An antibody Fv against a putative Fis-like DNA-binding protein

Our starting design is an antibody Fv whose heavy chain (HC) and light chain (LC) rest against a largely helical surface of a bacterial protein, a putative Fis-like DNA-binding protein. Every structure here is a prediction, and every verdict on binding is computed from those structures rather than measured.

The target: MVNGKKHTSTRKTSARHRDSVVQLRNKPLRDLTGDALRSYFRDLNGHRPNALYDLVLGEVEPPLFEAVLDYTGGNQSRAAEILGLNRATLRKKLKQYELLG

The starting design: VH: DVQLQESGPSLVKPSQTLSLTCSVTGDSSPYAARSWIRKFPGNRLEYMGFVGPLGSTDYNPSLKSRISITRDTSKNQYYLDLNSVTTEDTATYYCANWLGSYWGQGTLVTVSA VL: DIVLTQSPATLSVTPGNSVSLSCRASQSVGNTLHWYQQKSHESPRLLIKYASNLESGIPSRFSGSGSGTDFTLSINSVETEDFGMYFCQQRRSSPYTFGGGTKLEIK

Co-folded model of the target and the binder:
Amino acid sequence: MVNGKKHTSTRKTSARHRDSVVQLRNKPLRDLTGDALRSYFRDLNGHRPNALYDLVLGEVEPPLFEAVLDYTGGNQSRAAEILGLNRATLRKKLKQYELLG
Amino acid sequence: DVQLQESGPSLVKPSQTLSLTCSVTGDSSPYAARSWIRKFPGNRLEYMGFVGPLGSTDYNPSLKSRISITRDTSKNQYYLDLNSVTTEDTATYYCANWLGSYWGQGTLVTVSA
Amino acid sequence: DIVLTQSPATLSVTPGNSVSLSCRASQSVGNTLHWYQQKSHESPRLLIKYASNLESGIPSRFSGSGSGTDFTLSINSVETEDFGMYFCQQRRSSPYTFGGGTKLEIK
């Protein structure tokens, strides 16, 4: 959930988690992204990175889109509005991630 | 269309490693996540894990010490390794995309002495 | 782990009649609940995503409802091709568990 709740660090039960730029295991999302990239570079096993920008987006955009689609009950037009994307762009990205169905 | 197909041995001995390959063809995306799911005798389905386009993984905690899911993007292949198998690991193994809109045909693996 | 309890375990129906299948979650999964059909010797087939969103290519006699903990898959006017197993899956929290299934069979 992109959250409508406030962001004091005080722990509360909530209709929403955390949240809502979520800190996982006390790490900001930006740090988790860096961790994933360090792991990726470590595991290249001699191969050159290719299309890294799109690979990184492929880790981040699908869970973002699914969270918004959960919020909208699958309504893509409303999801696009919330995301600040035009509907055609969202649909293209969903197809790219095999989330369009 | 995207086509997925599992391959590997149909019979594995207890204590060995079960290794399966998911081959992906058709209009597939290198940016999609792939999942492994298994169906036990008696029609129980179990989510095993997935791997994302950067190689990040999520594993069912019940399998965490034994499971490894990896990918080779140049071959468009995804691999399941399950260590130290027992007869309880006898199941039909499926690969699928994350949404669950594409599934392989499944491969039956029997673990038997 | 979030436990999904499907009921009934077996549902016998005469073609033409309508049925409802239940999936109850042990804690809230929001709308992140999907339904699959699996016929004998086939792979699972996604029917409904996000509790109520019908997957492309699935006949309109299938519908889903519910949110949170209580979910229903409805089939209006069951056809002979609909017999088989039906599973729900939650994707809110890992591990992404499945229900135990409902077998829909001819009466």

Numbering runs sequentially along each chain, and residues without an HC or LC label belong to the target. HC Tyr31 and HC Leu54 lie on either side of a patch around Leu55, while HC Pro53 rests on Gly58 and Glu59. HC Arg34 forms a salt bridge with Glu98. The light chain meets another acidic stretch, with LC Arg91 paired to Glu66 and LC Arg92 to Asp70.

We begin with LC p.Asn31His, in CDR-L1, and the modelled interface improves. Asparagine makes backbone-mediated hydrogen bonds with Asp70. Histidine keeps them and also packs against Asp70 and Gly73, so its flat ring probably adds contact without sacrificing the polar fit. This becomes the best design so far.

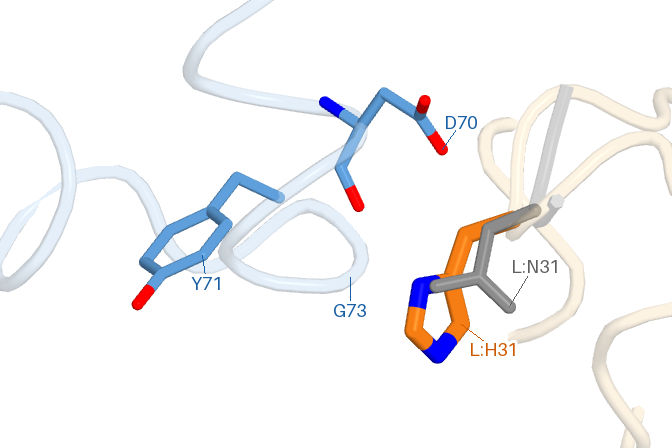
LC p.Asn31His beside Asp70, Tyr71 and Gly73, with the old side chain in gray, the new one in orange and target residues in blue. Dashes in these pictures mark polar contacts in a single prediction; a bond that most other predictions lack is treated as absent in the text.

Next door, LC p.Thr32His makes the modelled interface deteriorate sharply. Threonine hydrogen-bonds to Asp70, whereas the histidine variant cannot be placed on the target with confidence. The ring may be too bulky here, though we have no reliable contacts to check. Threonine stays.

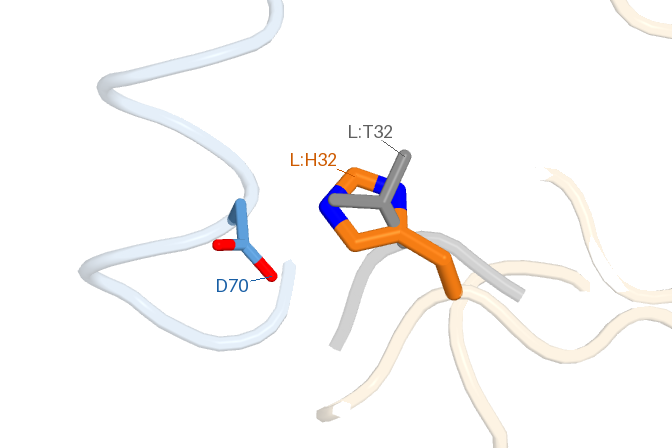
LC p.Thr32His with the target's Asp70.

With HC p.Ser56Phe, in CDR-H2, the modelled interface improves. Serine's hydrogen bond to Glu59 gives way to a ring that packs on both Glu59 and Ala36. Covering this extra nonpolar surface seems to be worth more than one hydrogen bond, and we carry the swap forward.

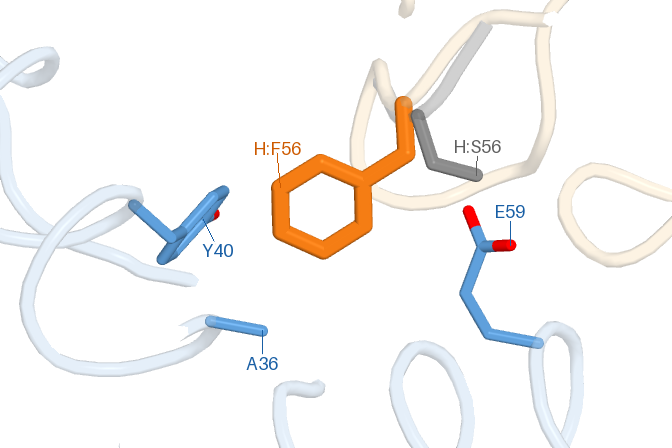
HC p.Ser56Phe near Ala36, Tyr40 and Glu59.

The next trial is HC p.Pro53Arg + LC p.His31Lys, and the modelled interface deteriorates badly. Two compact rings, one on Gly58 and Glu59 and one on Asp70 and Gly73, become long, positively charged side chains. Despite the acidic neighbors, no trustworthy pose emerges. We cannot tell which swap is responsible, and we keep neither.

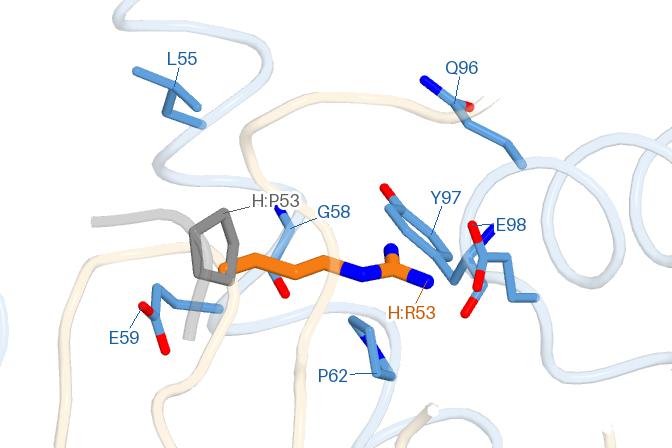
HC p.Pro53Arg, with the variant laid onto the earlier design's pose, near Leu55, Gly58 and Glu59.

Under HC p.Tyr31Val + HC p.Asn97Leu, the modelled interface deteriorates. In CDR-H1, valine still reaches tyrosine's partners, Asp54, Leu55, Gln96 and Tyr97, but has less surface to offer. In CDR-H3, leucine packs on Glu98 but cannot make asparagine's hydrogen bond to its backbone. Either loss could matter, and the pair is dropped.

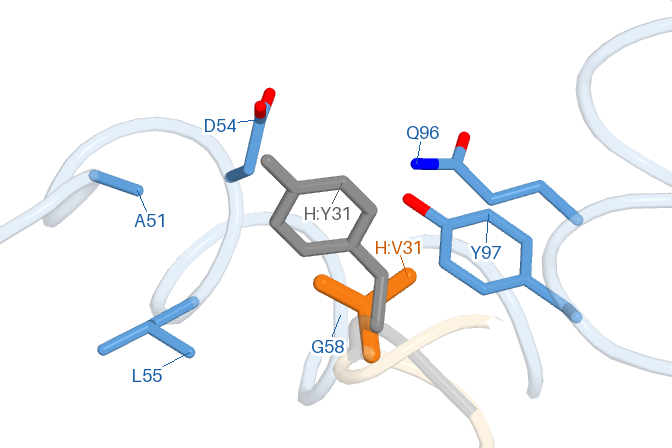
HC p.Tyr31Val among Asp54, Leu55, Gln96 and Tyr97.

Now take HC p.Tyr31Phe + HC p.Leu54Arg: the modelled interface deteriorates steeply. One swap removes a hydroxyl, and the other puts a charge where leucine packs on Tyr40, Leu55, Val56 and Glu59. Arginine in that mostly nonpolar spot looks the likelier problem, but the swaps come together and the pose is too uncertain to read. Both are discarded.

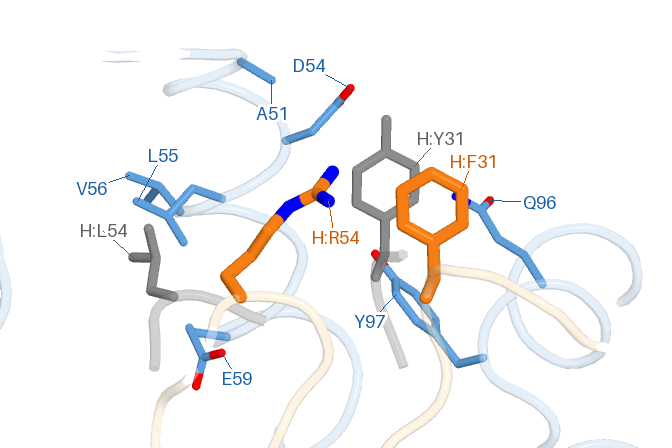
HC p.Tyr31Phe + HC p.Leu54Arg near Asp54, Leu55, Val56, Glu59 and Tyr97.

LC p.Ser94Leu, in CDR-L3, leaves the modelled interface essentially unchanged. Neither side chain keeps a steady contact with the target, so the added hydrophobic surface presumably has nothing to rest on. Serine remains.

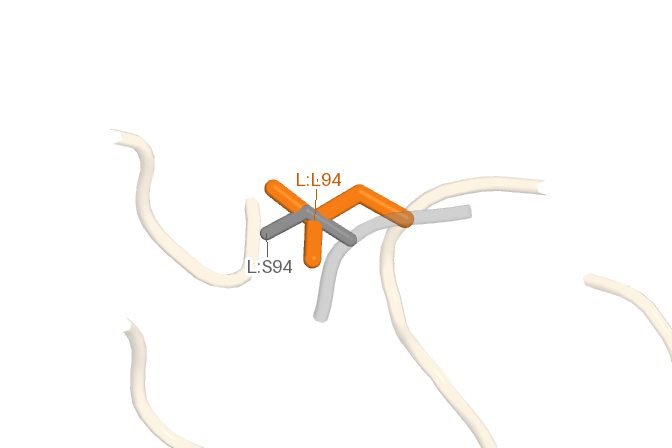
LC p.Ser94Leu, with no target residue close enough to be drawn.

When we try HC p.Leu54Tyr, the modelled interface deteriorates greatly. Tyrosine packs on Asp54 and Leu55, but gives up leucine's contacts with Tyr40 and Val56 and its backbone hydrogen bond to Glu59. HC Pro53 also comes off Gly58 and Glu59, and HC Tyr31 off Leu55. The larger ring apparently does not fit leucine's seat and displaces its neighbors, so we keep leucine.

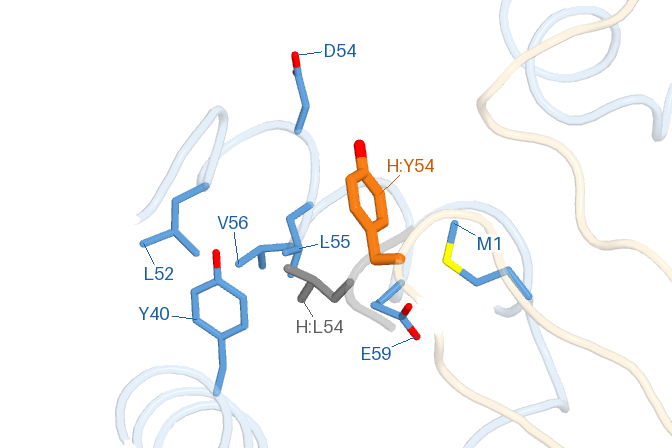
HC p.Leu54Tyr near Tyr40, Asp54, Leu55, Val56 and Glu59.

In CDR-L2 we make LC p.Glu55Val, and the modelled interface improves. Glutamate packs on Gly101, the target's last residue, which valine only grazes, and LC Lys49 regains a hydrogen bond it made to the Leu100 backbone in the starting design. The benefit may come from removing a negative charge near the target's acidic end. This is our new best design so far.

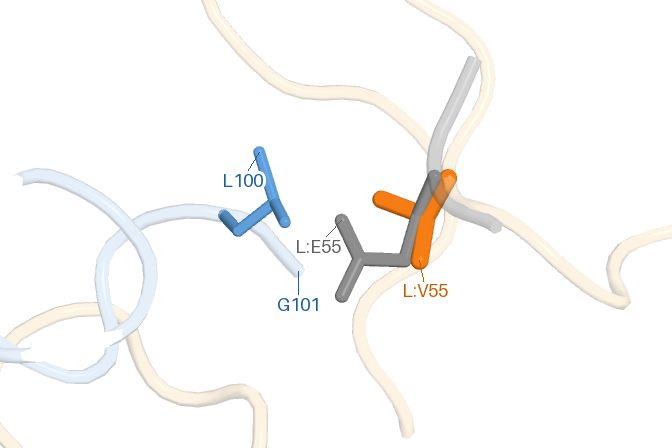
LC p.Glu55Val beside Leu100 and Gly101.

HC p.Pro53Ile brings a large deterioration of the modelled interface. Isoleucine keeps proline's contacts with Gly58 and Glu59, and even adds Leu55 and a backbone hydrogen bond to Glu59. But HC Leu54 loses Val56, and HC Phe56 loses Glu59. Proline restricts the backbone, and it may be holding CDR-H2 in the shape those neighbors need. We leave it in place.

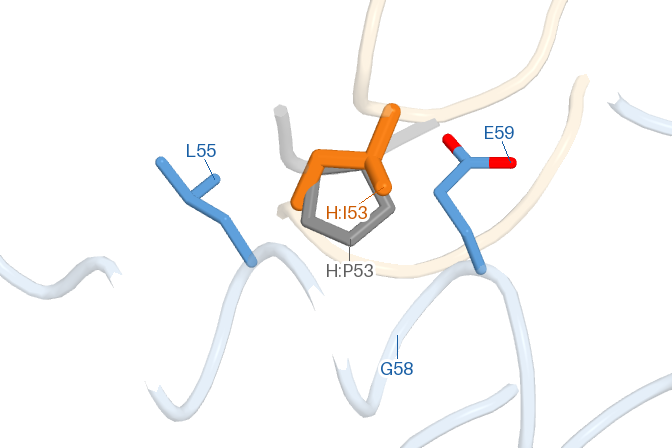
HC p.Pro53Ile against Leu55, Gly58 and Glu59.

With HC p.Tyr31Lys, the modelled interface deteriorates. Lysine forms a salt bridge with Asp54 and still touches Tyr97, but loses Leu55 and Gln96. A charge pair seems a poor exchange for the ring's broad coverage, and the swap is set aside.

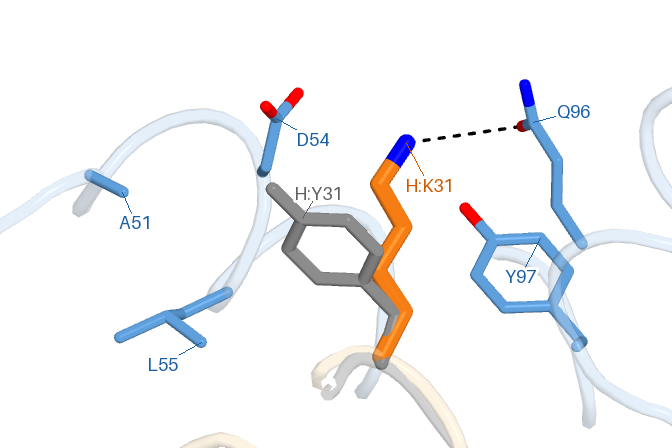
HC p.Tyr31Lys among Asp54, Leu55, Gln96 and Tyr97.

After LC p.Gly30Arg, in CDR-L1, the modelled interface holds about steady. Glycine hardly reaches Asp70, while arginine packs on it and forms a salt bridge. However, LC Arg92 loses its own bridge to Asp70, so one arginine appears simply to replace another. The best design so far stands.

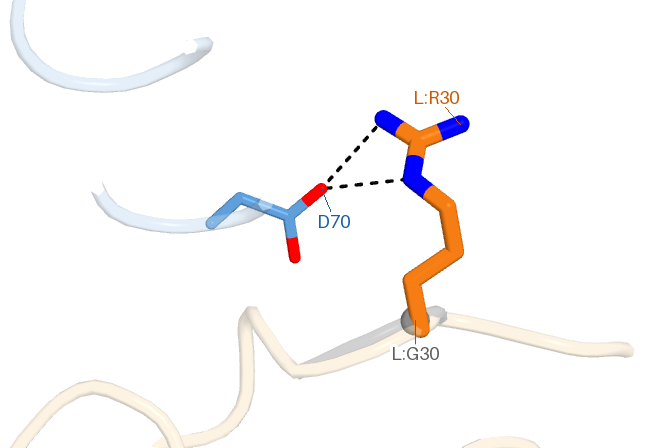
LC p.Gly30Arg at Asp70, with the old binder laid onto the new pose.

We turn to LC p.Thr32Ser + LC p.Lys49Thr, and the modelled interface improves. Serine only brushes Asp70, losing threonine's hydrogen bonds. In the framework, the new threonine has no lasting target contact where lysine bonded to the Leu100 backbone. Meanwhile LC Val55 settles onto Gly101. Smaller side chains may let the light chain sit more comfortably, but the contacts do not really explain the gain, and neither swap can be credited alone. Both go forward.

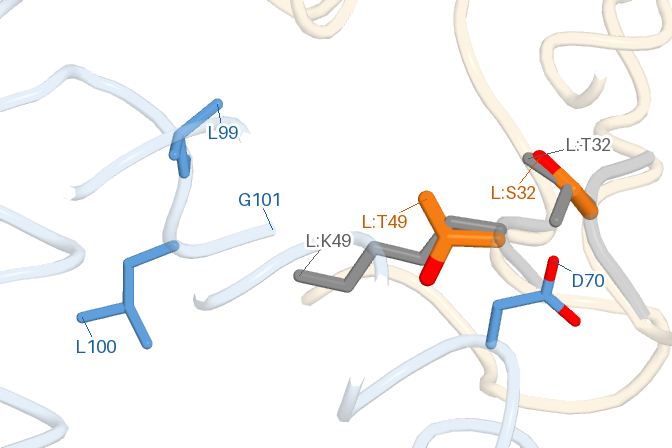
LC p.Thr32Ser + LC p.Lys49Thr with Asp70, Leu99, Leu100 and Gly101.

On HC p.Pro53Leu, the modelled interface deteriorates severely. Leucine makes a backbone hydrogen bond to Glu59, but packs on Leu55 in place of Gly58 and Glu59, and HC Tyr31 loses its contact with Leu55. As with isoleucine, a larger residue without proline's backbone constraint seems to disturb its neighbors. Proline is retained.

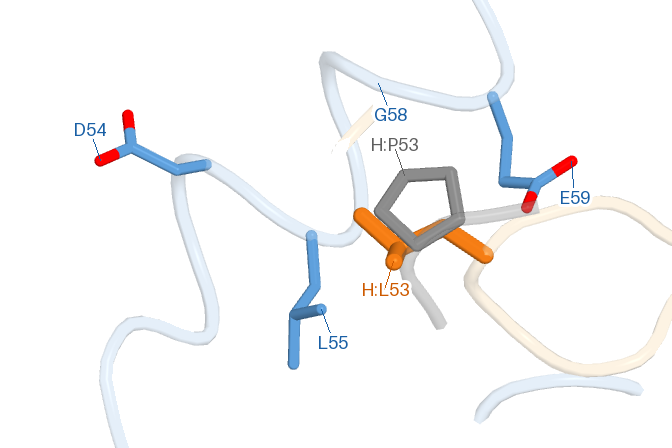
HC p.Pro53Leu near Asp54, Leu55, Gly58 and Glu59.

The modelled interface deteriorates with HC p.Tyr31Gly. Where tyrosine spans Asp54, Leu55, Gln96 and Tyr97, glycine just skims Gly58 and Tyr97. HC Pro53 picks up Leu55, but HC Phe56 slips off Glu59. This again suggests that the patch needs a broad side chain, and tyrosine stays.

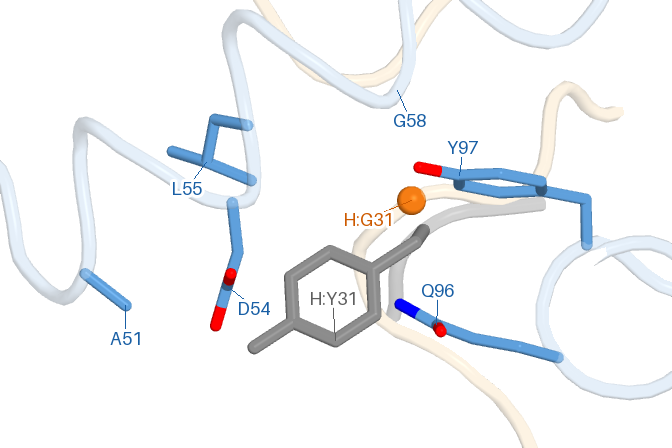
HC p.Tyr31Gly near Asp54, Leu55, Gly58, Gln96 and Tyr97.

HC p.Pro53Ile comes up again, now with LC Ser32 and LC Thr49 in place, and the modelled interface deteriorates heavily. Isoleucine once more adds Leu55 and the backbone bond to Glu59, and HC Leu54 once more loses Val56. This time HC Tyr31 also loses Leu55, and HC Trp98 its packing on Glu66. Local gains seem to be outweighed by disruption elsewhere, so the swap is rejected.

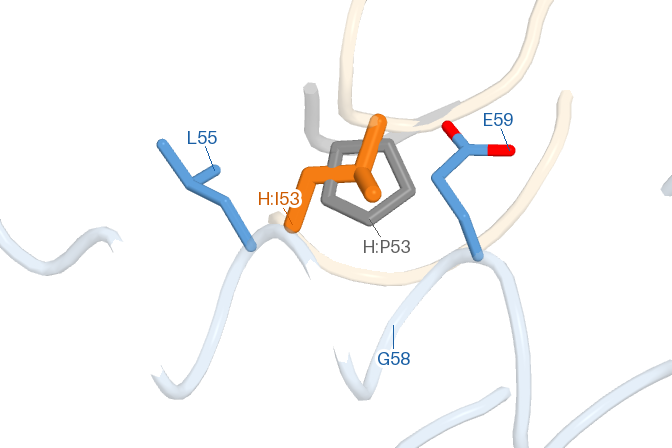
HC p.Pro53Ile in the updated design, against Leu55, Gly58 and Glu59.

The best design overall therefore carries HC p.Ser56Phe + LC p.Asn31His + LC p.Thr32Ser + LC p.Lys49Thr + LC p.Glu55Val. Its modelled interface is far better than the starting one, and is predicted with confidence.

The final design: VH: DVQLQESGPSLVKPSQTLSLTCSVTGDSSPYAARSWIRKFPGNRLEYMGFVGPLGFTDYNPSLKSRISITRDTSKNQYYLDLNSVTTEDTATYYCANWLGSYWGQGTLVTVSA VL: DIVLTQSPATLSVTPGNSVSLSCRASQSVGHSLHWYQQKSHESPRLLITYASNLVSGIPSRFSGSGSGTDFTLSINSVETEDFGMYFCQQRRSSPYTFGGGTKLEIK

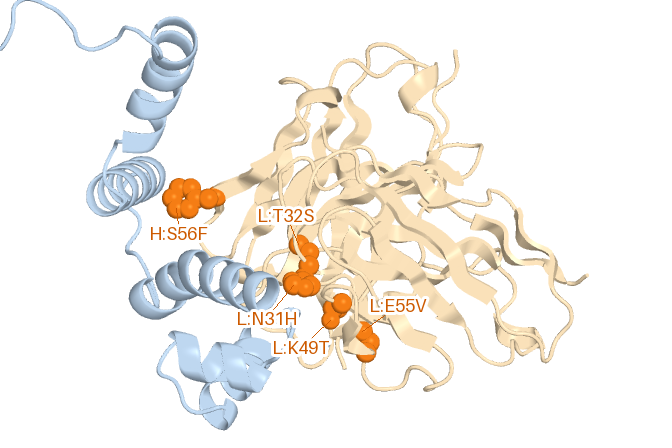
The whole final complex, with the target in pale blue, the binder in pale orange and the side chains that differ from the start as orange spheres.

So what does this target want? Around Leu55, the predictions favor a broad aromatic side chain at HC Tyr31, a compact proline at HC Pro53, an aliphatic side chain at HC Leu54, and a ring reaching Ala36 at HC Phe56. Around Asp70, they favor a flat polar ring at LC His31 and a small neighbor at LC position 32. Near the target's tail, they favor uncharged LC Val55, with LC Thr49 supported only alongside LC Ser32. The final model also holds Glu98 with HC Arg34 and HC Asn97, Glu66 with HC Trp98, and Asp70 with LC Arg92, though no trial swaps any of these alone.

The predictions argue against replacing HC Pro53, putting bulky rings at HC position 54 or LC position 32, and giving up the ring at HC position 31. They also give no reason to add positive charge just because the site is acidic: the new salt bridges to Asp54 and Asp70 each cost existing contacts, and neither improves the modelled interface.